The starting design is an 89-residue minibinder that rests helices 2, 3 and 4 against the strands of a Paenibacillus metallophosphoesterase, while helix 1 and the loop after it reach toward the target's helices.

Target sequence: MNMTQPIQEQDRFVQKEGHLVSDMGGEKVMMSIQSGRYYNLGSTGGHIWELIAEERTLAELVDALASEYEIEPEICRVQVVQFLEHLTREGLINVTRGA

Starting binder: SEARKSFIGNRFYLKASLPPGPEDKEASRKFFKEIKEILGEENFKKMLDEIEEMIEEYEEKLKNSDNKKLKKGVKDLKEEFKELKKENQ

Computed backbone of the complex, before any changes:
Amino acid sequence: MNMTQPIQEQDRFVQKEGHLVSDMGGEKVMMSIQSGRYYNLGSTGGHIWELIAEERTLAELVDALASEYEIEPEICRVQVVQFLEHLTREGLINVTRGA
Amino acid sequence: SEARKSFIGNRFYLKASLPPGPEDKEASRKFFKEIKEILGEENFKKMLDEIEEMIEEYEEKLKNSDNKKLKKGVKDLKEEFKELKKENQ
């Protein structure tokens, strides 16, 4: 996906393969074998990572997180988009453009 | 109920972690030092044991694979992690 185009509500996101994840008390640390890097996903980032173990739209991610956390949906959306853009730049997820 | 968590209490960030490698050993140690400070000694030790098990399991899954790049990647990670664990005993 060309990241000069804004992420849309129906775009879909899923983990790439080749990662190892450790979860200690809700804090997730990930190692990517393909990138050779370590990532501190934290708890919120780790939750997003778990959700995209199966393909999810941006809308589904925001709905799930807004139902779990006390956060304004638009603020949640902005943060989720920023996080997904980081994962995309790191080559950690596949992005499929929605209809 | 306790079904919802405060967003303030759950950090939302993605750090660009430095890649593992010979030139990046200092960065890797700094990364894991931060993790140790967050988790505490006991949970950090459990994390190291879990990671060791995951690396070995992943290596076994690749045993009959033709993907030479992934096989090399997991072996390099295994070597790097052994050094990291030794230094944190």
């Amino acid at each position: 996906m060309n990241m000069t185009q804004p992420i849309q509500e129906q775009d879909r996101f899923v983990q790439k393969e080749g990662h190892l994840v450790s979860d200690m008390g809700g804090e997730k640390v990930m190692m990517s074998i393909q990138s050779g890097r370590y990532y501190n996903l934290g708890s919120t980032g780790g939750h997003i990572w778990e959700l995209i173990a199966e393909e999810r739209t941006l809308a589904e991610l925001v709905d799930a997180l807004a139902s779990e956390y006390e956060i304004e949906p638009e603020i949640c959306r902005v943060q989720v988009v920023q996080f997904l853009e980081h994962l995309t730049r790191e080559g950690l997820i596949n992005v499929t453009r929605g209809a | 109920s306790e079904a919802r968590k405060s967003f303030i209490g759950n950090r939302f960030y993605l750090k660009a972690s430095l890649p593992p490698g010979p030139e990046d050993k200092e960065a890797s140690r700094k990364f894991f030092k931060e993790i140790k400070e967050i988790l505490g000694e006991e949970n950090f030790k459990k994390m190291l044991d879990e990671i060791e098990e995951m690396i070995e399991e992943y290596e076994e899954k690749l045993k009959n694979s033709d993907n030479k790049k992934l096989k090399k990647g997991v072996k390099d990670l295994k070597e790097e992690f052994k050094e990291l664990k030794k230094e944190n005993q």

Every structure here, like every gain, loss or neutral effect, is a computational estimate rather than a measurement. Each mutant is compared with the reference, the best design so far, which is initially the starting binder.

Does F12L+K15T+I38R improve the fit to the target? No, predicted binding is about unchanged. In the binder's loop, Phe12 touches target Thr44, Ile48, Gln79 and Phe83, whereas the smaller leucine keeps only Phe83. Position 15 stays peripheral, and Arg38 in helix 2 forms a salt bridge with target Glu27. These effects may offset each other.

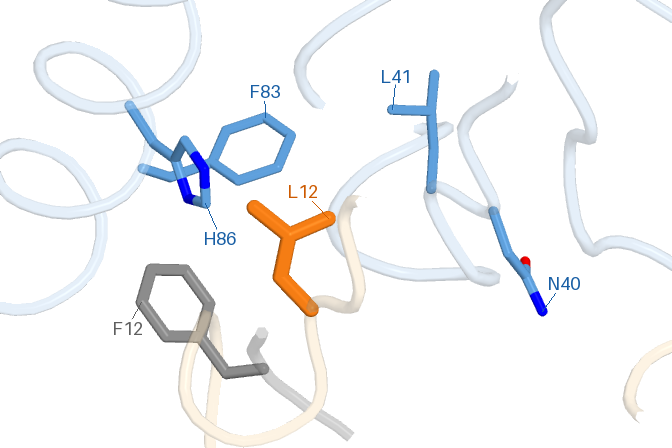
F12L near target Asn40, Leu41, Phe83 and His86, with the old side chain gray, the new one orange and target residues blue. The close-ups each come from a single predicted structure, whose polar contacts are dashed; the text follows the consensus of the predictions, so the two can differ.

Is I51E worth making? Probably not; binding is predicted to fall steeply. Ile51 in helix 3 lies against target Ser22 and Met31, and the mutant cannot be placed reliably on the target. Burying a charge beside methionine is a likely cost.

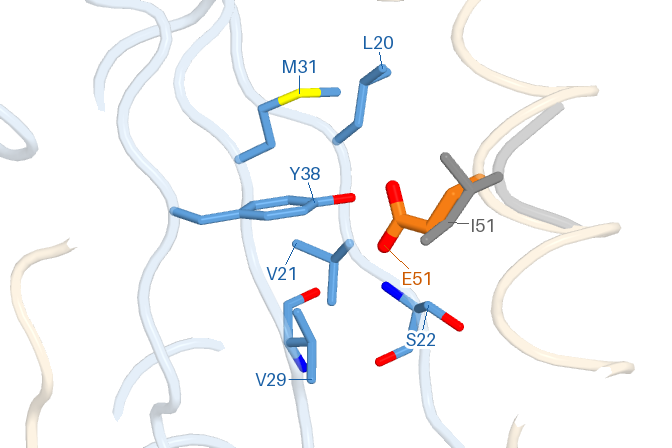
I51E with target Ser22, Val29, Met31 and Tyr38.

Say we engineer F32L into the binder: gain, loss or no real change? A predicted loss. This helix 2 position meets target Tyr38 with either side chain, so the broad aromatic ring probably suits the tyrosine better than leucine does.

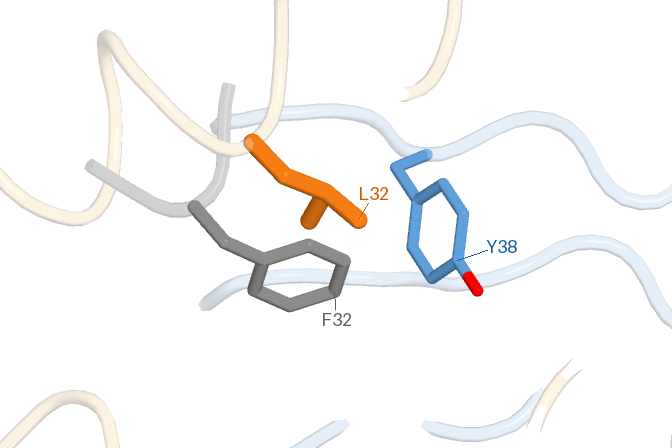
F32L beside target Tyr38.

Is binding enhanced by F7M? No, it is predicted to be essentially unaltered. Methionine preserves this loop position's contacts with target Thr44, Tyr69 and Ile71, trading Gln79 for Cys76. The site apparently accepts a nonpolar side chain without a ring.

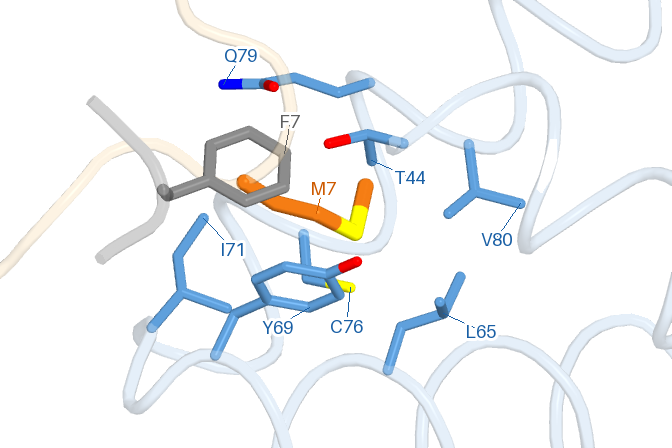
F7M among target Thr44, Tyr69, Ile71, Cys76 and Gln79.

Does N10L weaken or strengthen the binder's grip? It weakens the modelled grip. Loop residue Asn10 has no lasting partner on the target, while leucine reaches target Thr44, Ile48, Gln79, Val80 and Phe83 and makes a backbone hydrogen bond to Gln79. Meanwhile, helix 4 loses contacts with target Gln34 and Tyr38, so engaging the loop here may disturb the fit elsewhere.

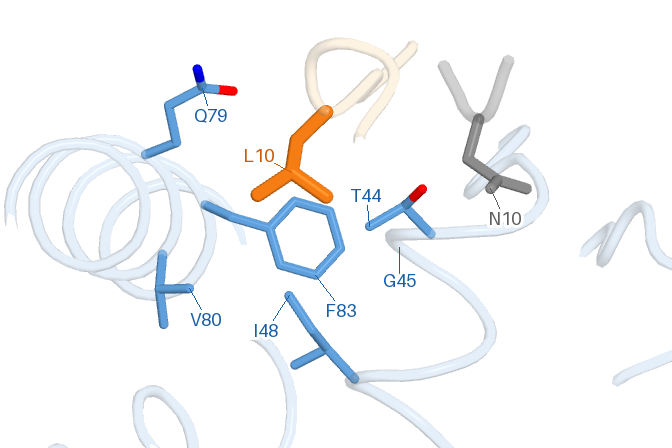
N10L with target Thr44, Ile48, Gln79 and Phe83.

Does I35M improve complementarity at the interface? No, predicted binding worsens. Both side chains reach from helix 2 to target Val29 and Asn40, although neighbouring binder Ile38 loses target Glu27. Compact, branched isoleucine may fit this spot better than long, flexible methionine.

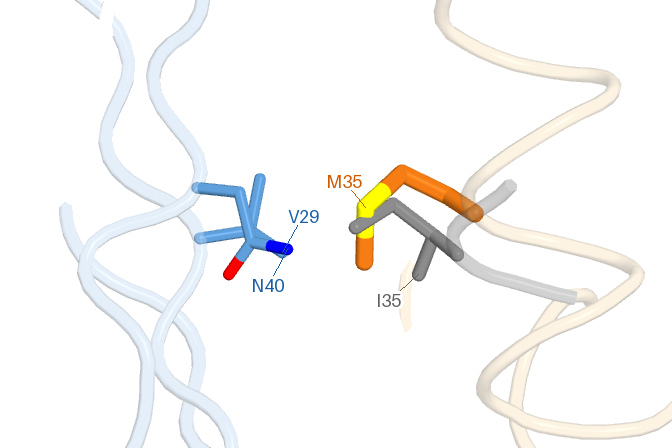
I35M beside target Val29 and Asn40.

How about F7I, is that worth it? Not for binding; no real change is expected. Isoleucine retains target Thr44, Tyr69 and Ile71, with backbone hydrogen bonds to Thr44 and Gln79. Helix 1 gives up contacts with target Glu68 and Tyr69, which suggests they are dispensable or compensated.

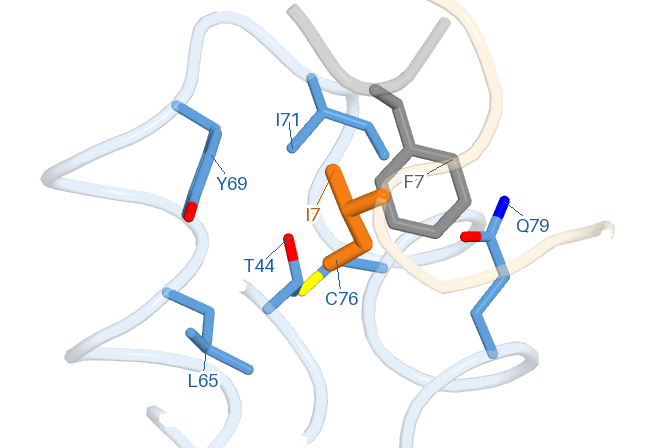
F7I among target Thr44, Tyr69, Ile71 and Gln79.

Suppose we introduce K5V+M47N+E50N: gain, loss or no real change? A large predicted loss. In the reference, Lys5 in helix 1 makes backbone hydrogen bonds with target Glu68 and Glu70. In helix 3, Met47 covers target Met24 and Val29, and Glu50 hydrogen-bonds to target Ser22. The mutant has no dependable bound arrangement. Putting polar asparagine at a greasy contact is a plausible cause, but the mutations cannot be judged separately.

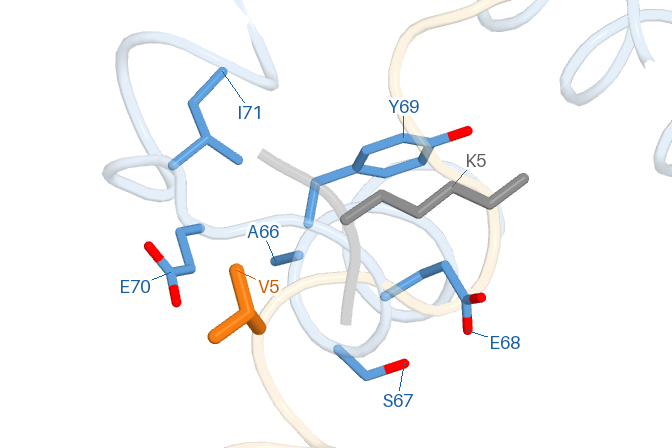
K5V, overlaid on the reference pose, near target Glu68, Tyr69 and Glu70.

Does the S28M mutant show enhanced binding? No, computed binding is diminished. Ser28 in helix 2 only grazes target Tyr38, whereas methionine rests against it, and binder Arg4 loses target Glu68. These contacts do not clearly explain the decline.

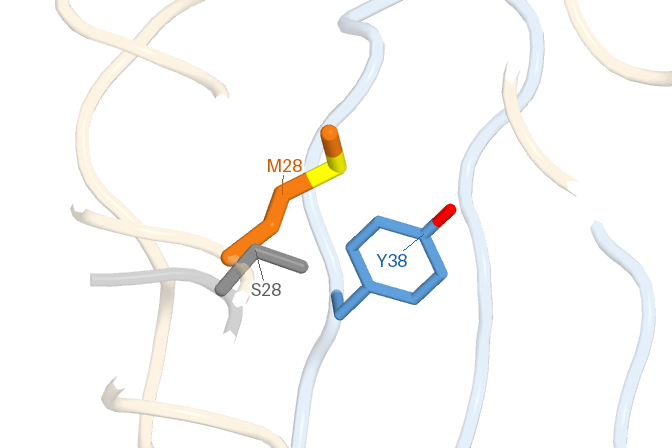
S28M beside target Tyr38.

Would F32Y loosen or tighten the hold on the target? It is predicted to loosen it greatly. Phe32 lies against target Tyr38 in the reference, but no convincing complex emerges for the mutant. Tyrosine adds only a hydroxyl, which may lack room or a hydrogen-bond partner. Together with F32L, this suggests a site sensitive to both shape and polarity.

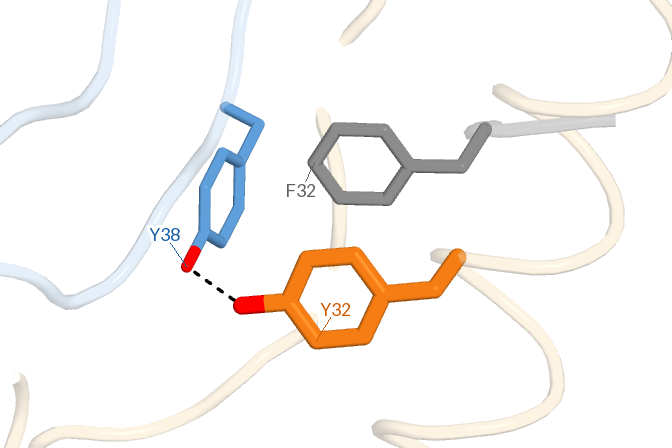
F32Y beside target Tyr38.

Does M54Q make the interface more complementary? Yes, predicted binding improves, and this mutant replaces the starting design as the reference. Met54 in helix 3 touches target Leu20, Val21 and Ser22. Glutamine keeps the Leu20 contact and hydrogen-bonds to the backbone of Val21. It has similar reach to methionine, and its amide probably helps by satisfying an exposed backbone group on the strand.

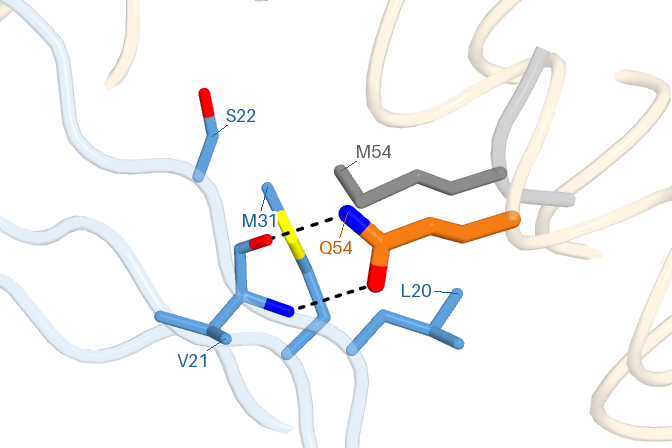
M54Q with target Leu20, Val21, Ser22 and Met31.

Is L14N worth adding? Probably, yes; a gain is predicted, and it joins M54Q in the reference. Loop residue Leu14 touches target Tyr39 and His86, while asparagine holds no persistent contact. Binder Arg11, however, regains a salt bridge to target Glu27 seen in the starting design. The benefit may be indirect, through a rearranged loop.

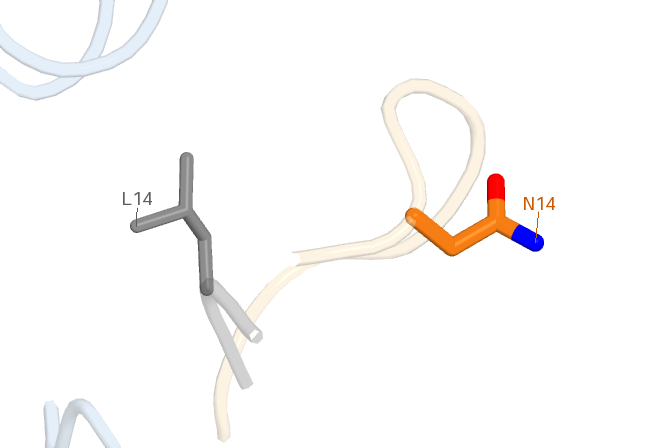
L14N, with no target residue near enough to be drawn.

Say we now make Q54L: gain, loss or no real change? A predicted loss. Leucine only brushes target Leu20, Val21 and Ser22, and its side chain cannot hydrogen-bond to the Val21 backbone. This supports the idea that glutamine's amide is what helps here.

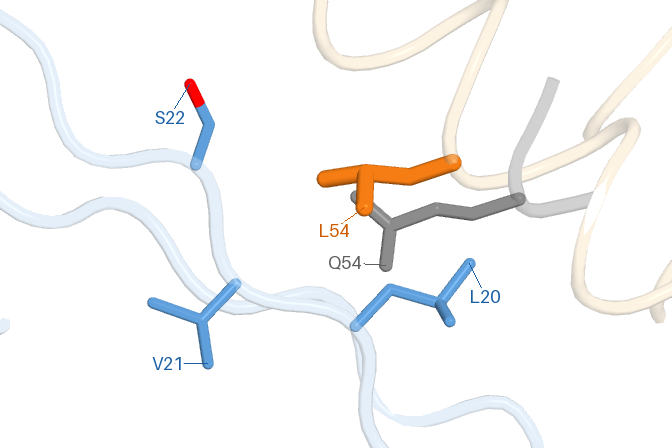
Q54L with target Leu20, Val21 and Ser22.

Is binding enhanced by G21W? No, it is predicted to be greatly diminished. Binder Gly21 sits in a loop skimming target Gly36, Arg37 and Tyr38. Tryptophan merely grazes target Ile33, and binder Pro19 loses target Arg37, Tyr39 and Glu90. The loop may need glycine's small size or backbone freedom to lie close.

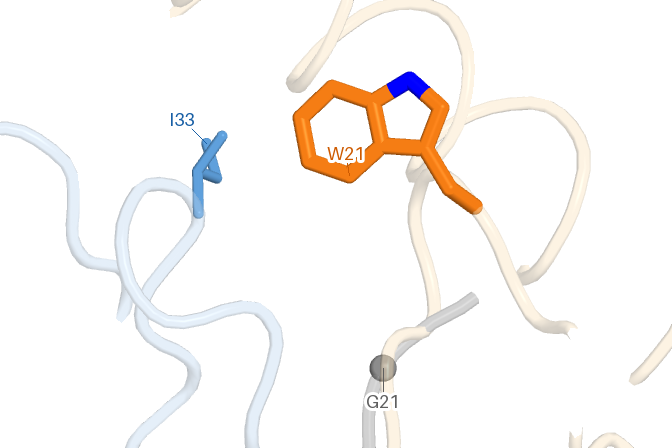
G21W near target Ile33.

Does N10A weaken or strengthen the grip? It weakens the predicted grip. Unlike asparagine, alanine touches target Leu41 and Phe83, but binder Arg11 loses its salt bridge to target Glu27, and binder Pro19 leaves target Arg37 and Tyr39. As with N10L, a nonpolar replacement seems to gain local contacts at the expense of others.

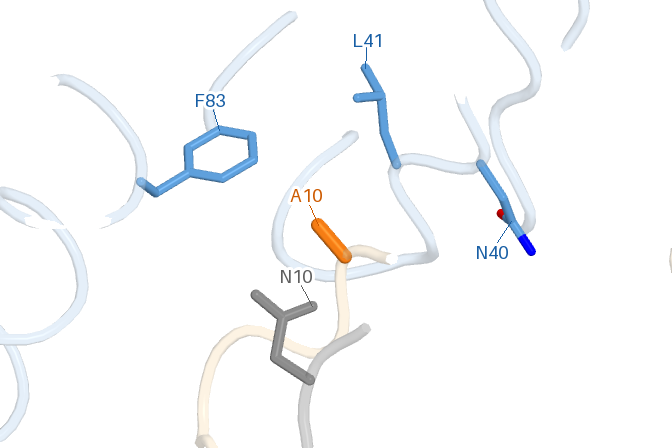
N10A with target Asn40, Leu41 and Phe83.

Does I35S improve the fit at the interface? No, predicted binding worsens sharply. Ile35 spans target Val29 and Asn40, and with serine the binder finds no reliable placement. A small polar side chain probably leaves that space unfilled; since methionine also falls short, shape seems to matter alongside nonpolar character.

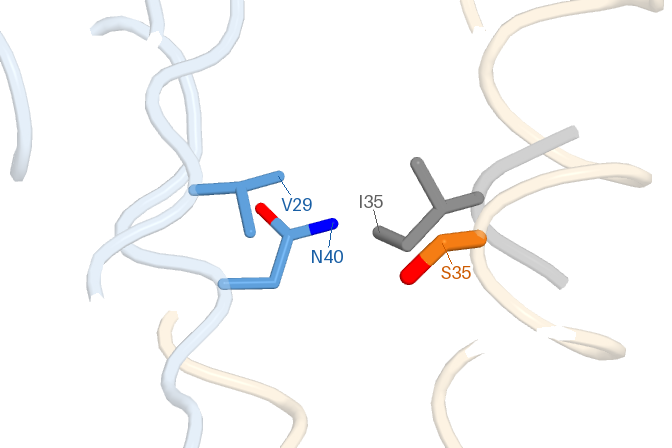
I35S beside target Val29 and Asn40.

What about K61A, is it worthwhile? Probably not; binding is predicted to fall steeply. Neither side chain at this helix 3 position engages the target consistently, yet binder Phe7, Arg11 and Pro22 lose target Gln79, Glu27 and Tyr38, respectively. Direct contacts offer no explanation, though lysine might support the binder's own structure.

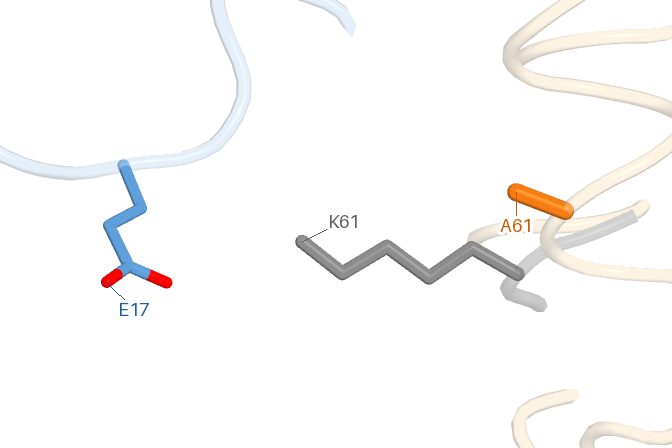
K61A near target Glu17.

Suppose we engineer in K15G+L39F+L70E: gain, loss or no real change? A predicted gain, and this mutant becomes the reference. In helix 2, Phe39 keeps leucine's contact with target Met24 and extends to Glu27. In helix 4, Glu70 still lies against target Ile33 and now hydrogen-bonds to Gln34. In the loop, Gly15 gives up lysine's faint contact with target Arg89. Wider coverage and a polar partner could both help, but no single mutation can be credited.

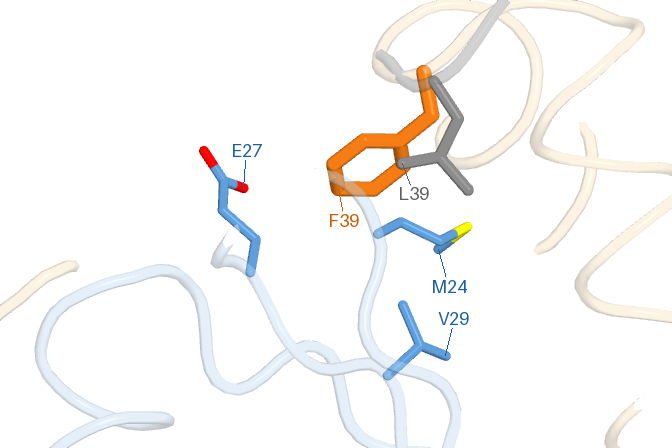
L39F with target Met24, Glu27 and Val29.

The best design overall carries L14N+K15G+L39F+M54Q+L70E. It is predicted to bind far better than the start, with a confidently modelled interface.

Final binder: SEARKSFIGNRFYNGASLPPGPEDKEASRKFFKEIKEIFGEENFKKMLDEIEEQIEEYEEKLKNSDNKKEKKGVKDLKEEFKELKKENQ

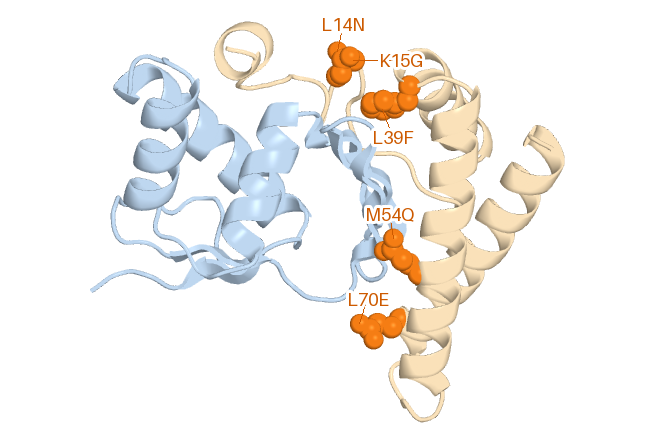
The final complex, with the target pale blue, the binder pale orange and side chains that differ from the start as orange spheres.

For this target, the predictions favor a closely fitted nonpolar core over the strands: binder Phe32 against target Tyr38 and Met31, Ile35 against target Val29 and Asn40, and Ile51 against target Ser22 and Met31. Binder Met47 and Glu50 are sensible to retain, though they are changed only together with another position. Beside that core, the predictions favor glutamine at binder position 54, hydrogen-bonded to the backbone of target Val21. Binder Phe39 and Glu70 are favored as a set with Gly15.

In the binder's loop, position 7 accepts phenylalanine, methionine or isoleucine, while positions 10 and 14 fare better with asparagine than with the nonpolar alternatives tried. The predictions argue against a negative charge at binder position 51, leucine or tyrosine at 32, serine or methionine at 35, bulk at 21 or 28, and trimming Lys61 to alanine. Above all, they favor preserving the core's fit and supplying well-placed polar partners over simply adding nonpolar contact.